Student: The target is photoactive yellow protein: MKLNGPLPFADPALGARLPAVSAGTLDELDYGVVEMDSAGVVLRYNRTESNFSGLNAEQVVGRHFFRDVAPCSNNRRVAQRYEQSALDETIDYVFSLRMKPTPVTLRMLKLATAPTMYLLVQWP

The starting binder is a nanobody, numbered sequentially along its chain: QVQLQESGGGLVQAGGSLRLSCAASGSIGDIVAMGWYRQAPGKQREFVAISTSSGTYYAGSVKGRFTISRDNAKNTVYLQMNSLEPEDTAVYYCNVREYYDDYWGQGTQVTVSA

Structure prediction before any mutation:
Amino acid sequence: MKLNGPLPFADPALGARLPAVSAGTLDELDYGVVEMDSAGVVLRYNRTESNFSGLNAEQVVGRHFFRDVAPCSNNRRVAQRYEQSALDETIDYVFSLRMKPTPVTLRMLKLATAPTMYLLVQWP
Amino acid sequence: QVQLQESGGGLVQAGGSLRLSCAASGSIGDIVAMGWYRQAPGKQREFVAISTSSGTYYAGSVKGRFTISRDNAKNTVYLQMNSLEPEDTAVYYCNVREYYDDYWGQGTQVTVSA
């Protein structure tokens, strides 16, 4: 299945487009995608994020992202931003995965009209 | 290889109801989600509803009118569509997600006449 147009990391419509994107298309993106429900439970976890984090989708899907998968992001800069009803914020961050601090760009997405919310991770 | 068979579409008057079904068969692995999407003529495919282990989720345009449910013994997902409006006219697609792959049905036409 094909979606119209490419999905660049900074696309202003990305939060509205991602829910309908196939697993194959998510896996082709050059940035990591963590799709969560409104409670923070992971629904999808693409190949780019899996390669970067060293965690497979079956280890992550169904777990709470901020409490259980990436507790380094369970803070005011990342997790607490999702308490808003809508969210589109991009920050520089250091992702500390398995004691490997790595500078990344995070884009945090939550749209009031969409059923899911996202953490997108861009590698330097 | 997973095969999906949608059914239950058709023509209905505004205010009416339809129930869609989608049965998954073949080499089924661990299903993590089942859901429904739709595409109206000239529009992009849009999310309608999804059932996961953590709950059910709906597009705002259908919330309160549509109900998704699953029969895990039959690997089947349903979409009960009530209070149908002409704007619900679309081809409805089933989507089944496993950890690493997803599968899409061929689609079933729903037409809601004024």

Tutor: All structures and binding effects here are inferred by computation, not observed.

Student: The first round replaces the binder's Y with N at position 99. The tyrosine rests against the target's E58 and V61. What happens?

Tutor: The variant is a much poorer predicted binder, with no reliable placement on the target. Asparagine is probably too small and polar to cover that patch.

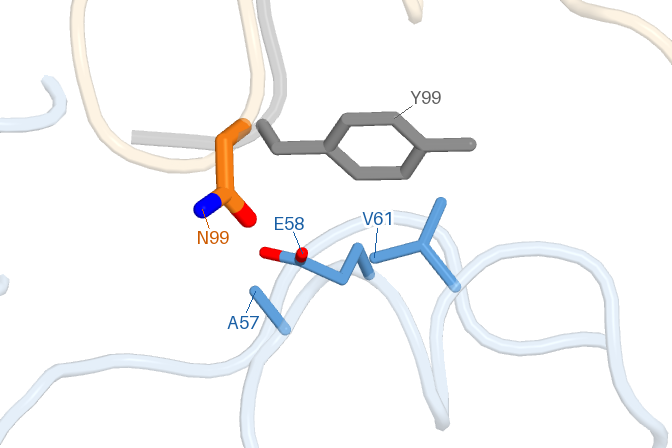
Y to N at position 99, overlaid on the baseline pose, with the old side chain gray, the new one orange and target A57, E58 and V61 blue. Throughout, dashed lines are the polar contacts of just the one model drawn; some don't hold up in repeat predictions, and the text doesn't count them.

Student: What about Y to R at position 99, facing those same residues?

Tutor: It is expected to be a weaker binder. Arginine keeps the packing and hydrogen bonds to both residues' backbones, but the binder's Y37 and R45 lose contact with target A20. Those losses may outweigh the local gain.

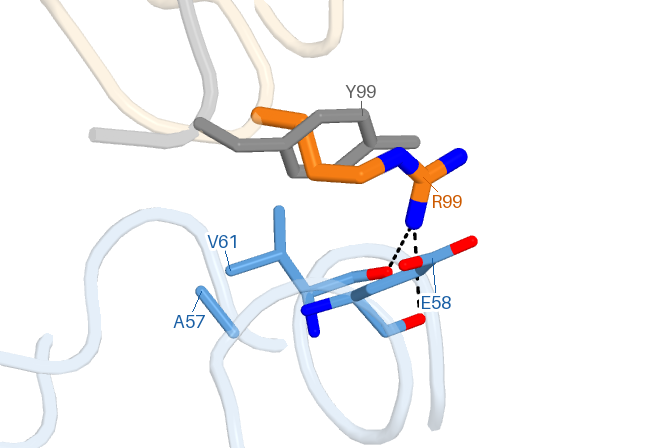
Y to R at position 99, beside target A57, E58 and V61.

Student: Next come T to W at position 52, R to E at position 97 and Y to F at position 99. What do the originals touch?

Tutor: On the target, threonine meets L43, arginine forms a salt bridge with E35 beside R44, and tyrosine covers E58 and V61. The result is a far poorer predicted binder without a dependable pose. Glutamate could repel target E35, though no replacement can be singled out.

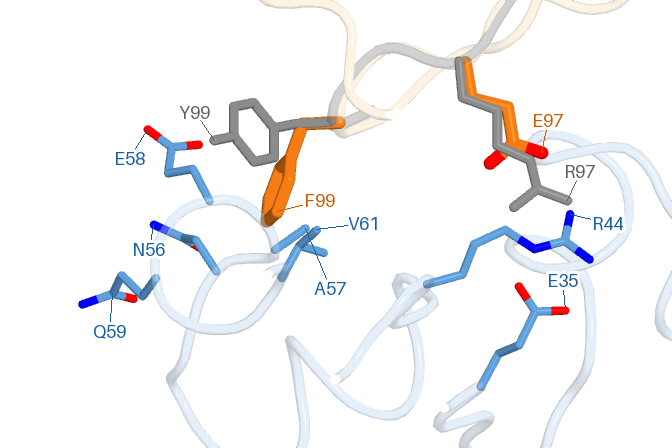
R to E at position 97 and Y to F at position 99, overlaid on the baseline pose near target E35, R44, E58 and V61.

Student: And Y to I at position 57 with D to E at position 102?

Tutor: The tyrosine hydrogen bonds to target D37 and lies against P115; the aspartate meets target S22 and bonds to the backbone of A23. A much weaker binder is expected, and its placement is uncertain. Removing the hydroxyl or lengthening the acid could each disturb those bonds.

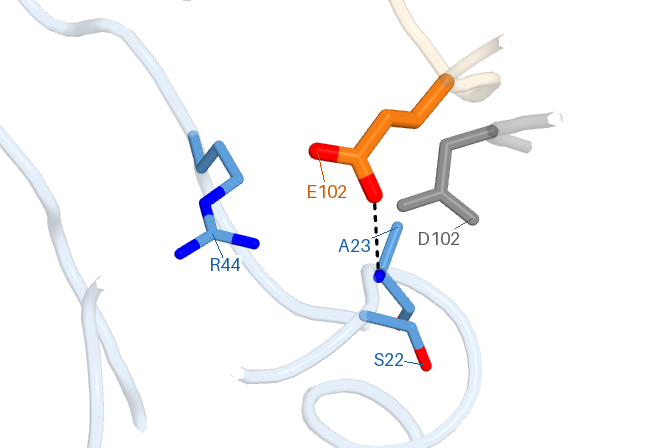
D to E at position 102, near target S22, A23 and R44.

Student: How about T to P at position 52, Y to S at position 99 and Y to K at position 100?

Tutor: The originals cover target L43, E58 and V61, with binder Y100 hydrogen bonding to E58. This is a far poorer predicted binder, and no convincing complex emerges. Proline may distort its loop, or serine may leave target V61 uncovered.

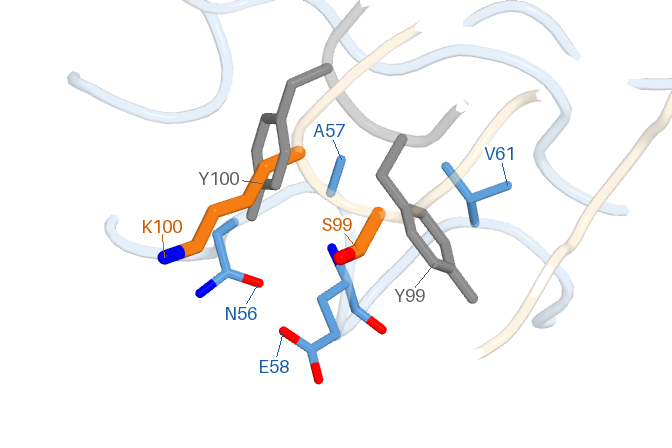
Y to S at position 99 and Y to K at position 100, near target A57, E58 and V61.

Student: Take Y to L at position 57 and Y to D at position 100. Those tyrosines hydrogen bond to target D37 and E58, respectively.

Tutor: The pair is expected to make a much weaker binder, with no trustworthy pose. Leucine cannot supply its hydrogen bond, and aspartate would face another acid; either could contribute.

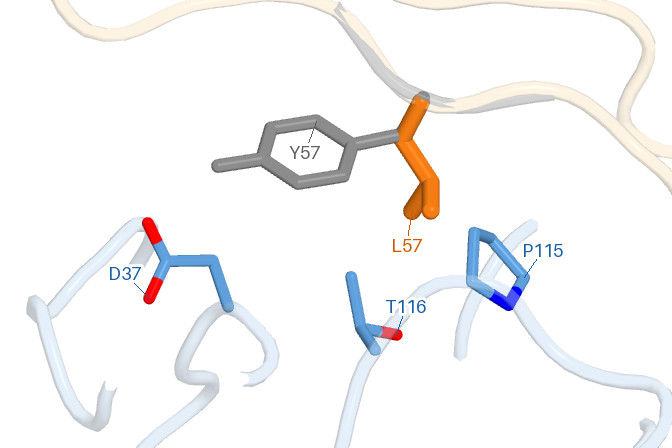
Y to L at position 57, overlaid on the baseline pose near target D37, P115 and T116.

Student: What of T to N at position 56, E to G at position 98 and Y to S at position 100? Only the tyrosine has a steady partner, target E58.

Tutor: This is a better predicted binder and becomes the baseline. Serine just grazes target A23, D27 and A57, while binder Y99 gains packing against A57. Less bulk and a flexible glycine may let the CDR3 loop settle, but this round does not separate their effects.

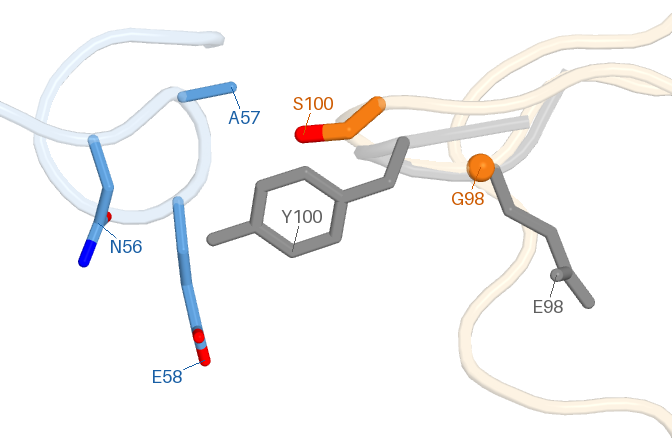
Y to S at position 100 and E to G at position 98, near target N56, A57 and E58.

Student: Then D to Q at position 102, where aspartate meets target S22 and bonds to the A23 backbone?

Tutor: That gives a much poorer predicted binder, which cannot be placed reliably. The site may need a short carboxylate, a good acceptor for backbone hydrogen bonds.

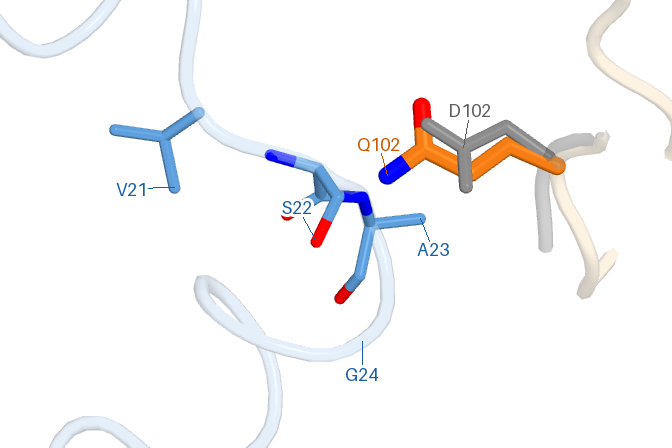
D to Q at position 102, overlaid on the baseline pose near target S22, A23 and G24.

Student: And Y to V at position 58? The tyrosine only brushes target P115.

Tutor: A stronger binder is expected, so valine joins the baseline. It too hardly reaches P115, but binder Y37, R45 and F47 gain packing against target P19, A20 and T116, respectively. The benefit seems indirect, and comes despite binder Y57 losing its hydrogen bond to target D37.

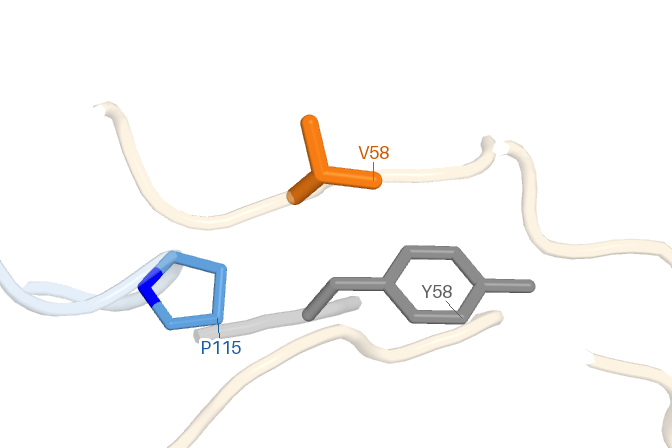
Y to V at position 58, beside target P115.

Student: Next are A to F at position 33 and Y to K at position 57. Alanine skims target L43, and tyrosine now lies against target D37 and S38.

Tutor: Together they make a far poorer predicted binder. Phenylalanine packs against L43 and lysine bonds to the target's A114 backbone, but binder F47 loses target P19 and T116. The new contacts may come at the cost of the framework's fit.

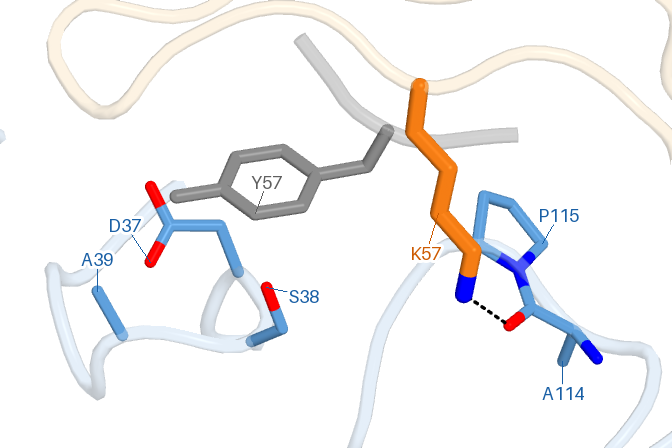
Y to K at position 57, near target D37, S38, A114 and P115.

Student: What does S to Y at position 100 do? The serine lightly touches target A23, A57 and E58.

Tutor: Restoring tyrosine is expected to give a much weaker binder. The ring rests on target A57 and E58, while binder R45 and F47 lose packing. This isolates position 100 and suggests that bulk here compromises the fit elsewhere.

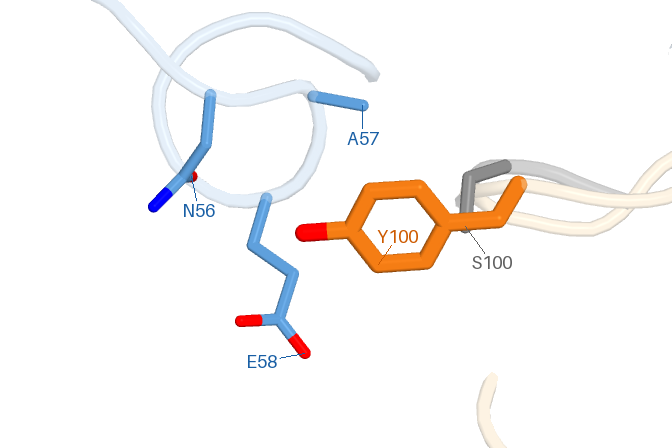
S to Y at position 100, near target N56, A57 and E58.

Student: How about T to F at position 52, S to G at position 100 and D to Q at position 101?

Tutor: Threonine now hydrogen bonds to target D37 and packs against L43; the other two make only glancing contact. The variant is a much poorer predicted binder with an unresolved pose. A bulky ring without a hydroxyl may suit D37 badly, though the other replacements could matter too.

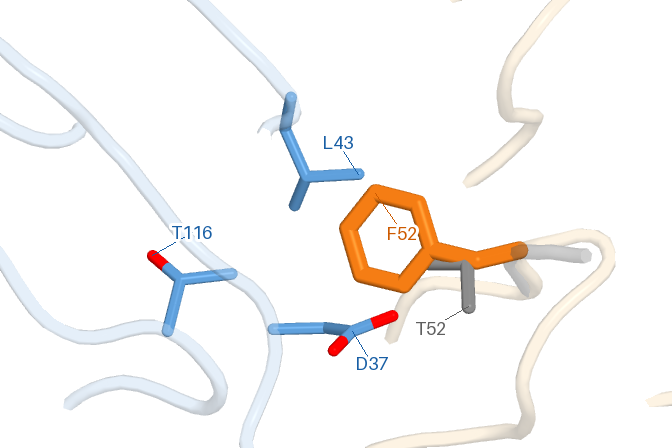
T to F at position 52, overlaid on the baseline pose near target D37, L43 and T116.

Student: And A to T at position 59, where alanine skirts the target loop from A112 to P115?

Tutor: Expect a weaker binder. Threonine remains marginal to that loop, and contacts shift elsewhere: binder Y57 regains its bond to target D37, but binder T52 loses its own, and framework packing thins. The local contacts do not explain the result.

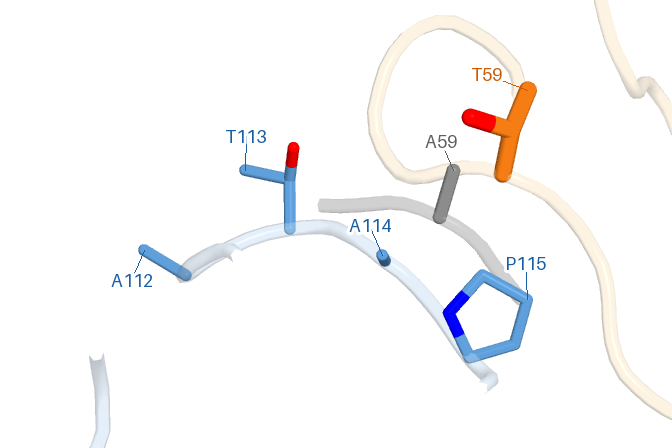
A to T at position 59, near target A112, T113, A114 and P115.

Student: What about R to K at position 97? Arginine pairs with target E35 and lies against target R44.

Tutor: Lysine makes a far poorer predicted binder. The salt bridge survives, but packing against R44 disappears while the like charges stay close, and binder F47 loses contacts. Arginine's flat guanidinium group probably matters beyond its charge.

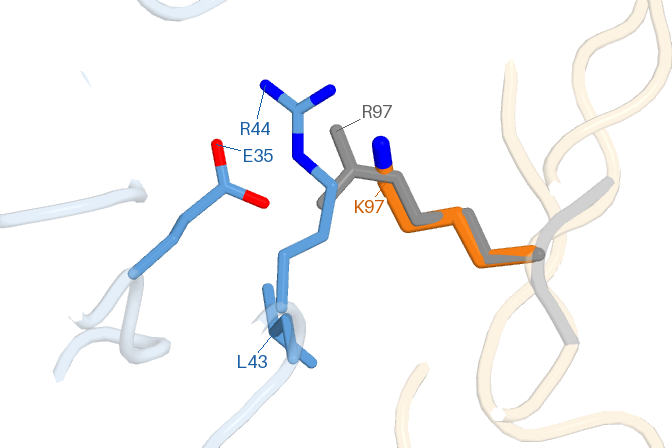
R to K at position 97, near target E35, L43 and R44.

Student: Take Y to I at position 99 with D to S at position 101. Tyrosine covers target E58 and V61, and aspartate scarcely reaches target A23.

Tutor: This is expected to be a stronger binder, and both replacements enter the baseline. Isoleucine covers target A57, E58 and V61, binder V32 gains target L43, and serine stays peripheral. A compact, branched side chain plausibly fits well, although removing the aspartate may also help.

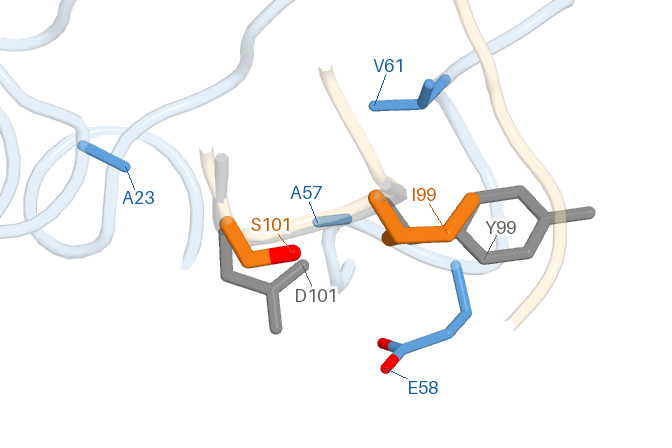
Y to I at position 99 and D to S at position 101, near target A23, A57, E58 and V61.

Student: Then I to Y at position 50, S to W at position 53 and I to F at position 99?

Tutor: Binder I50 rests on target P115 and T116, serine grazes target V41, and binder I99 covers the patch just described. The outcome is a much poorer predicted binder with no credible placement. Three larger aromatic side chains may crowd the interface.

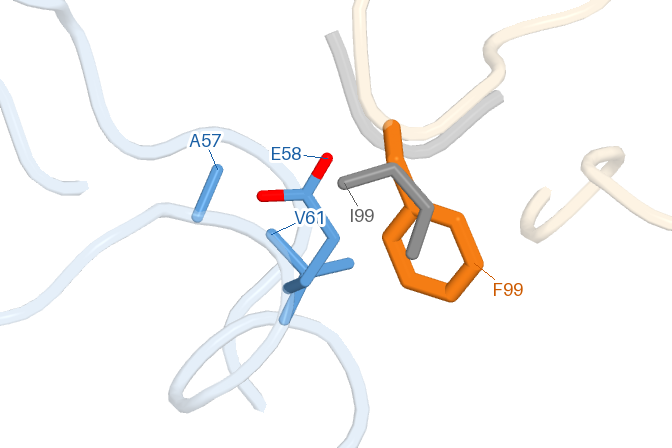
I to F at position 99, overlaid on the baseline pose near target A57, E58 and V61.

Student: And I to M at position 99, where isoleucine spans target A57, E58 and V61?

Tutor: A far weaker binder is expected. Methionine keeps only V61, and binder G60 loses its backbone hydrogen bond with target A112. Hydrophobicity alone seems insufficient without the matching shape.

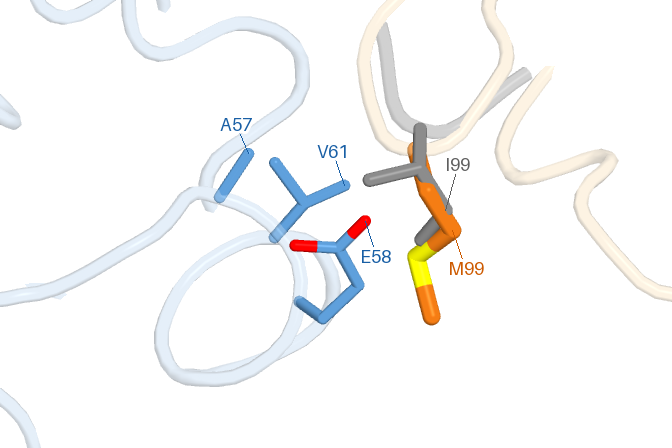
I to M at position 99, beside target A57, E58 and V61.

Student: What of D to I at position 102? Aspartate still meets target S22 and the A23 backbone.

Tutor: It is a much poorer predicted binder, lacking a reliable pose. Isoleucine's side chain cannot accept a hydrogen bond, which fits the apparent need for aspartate here.

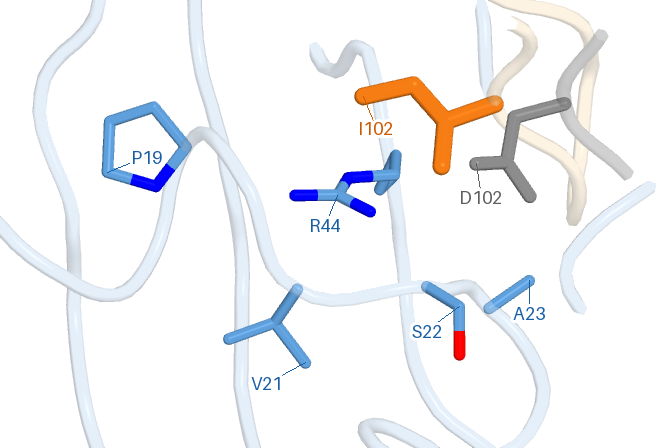
D to I at position 102, near target S22, A23 and R44.

Student: Which design comes out best overall?

Tutor: The baseline carrying N56, V58, G98, I99, S100 and S101 is a far better predicted binder than the start, with a confidently modelled interface. Its sequence is: QVQLQESGGGLVQAGGSLRLSCAASGSIGDIVAMGWYRQAPGKQREFVAISTSSGNYVAGSVKGRFTISRDNAKNTVYLQMNSLEPEDTAVYYCNVRGISSDYWGQGTQVTVSA

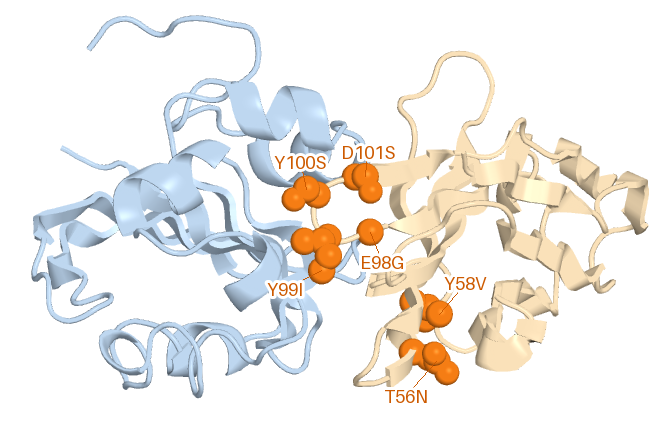
The final complex, with the target pale blue, the binder pale orange and side chains that differ from the start as orange spheres.

Student: So what does this target want from a binder?

Tutor: In CDR3, the predictions favor arginine at position 97 against target E35 and R44, aspartate at 102 against the target's A23 backbone, branched isoleucine at 99 over target A57, E58 and V61, and serine rather than tyrosine at 100. In CDR2, the small hydroxyl residues T52 and S54 hydrogen bond to target D37, with binder Y57 packed alongside, and valine is favored at position 58. The binder's hydrophobic V32, Y37, F47 and I50 together cover target L43, P19, A20, P115 and T116.

The predictions discourage lysine at 97, asparagine, arginine or methionine at 99, and replacing the aspartate at 102. Added aromatic bulk at 50, 52 and 53 also looks unfavorable, although it appears only in combinations. New local contacts tend not to pay when the framework loses its packing.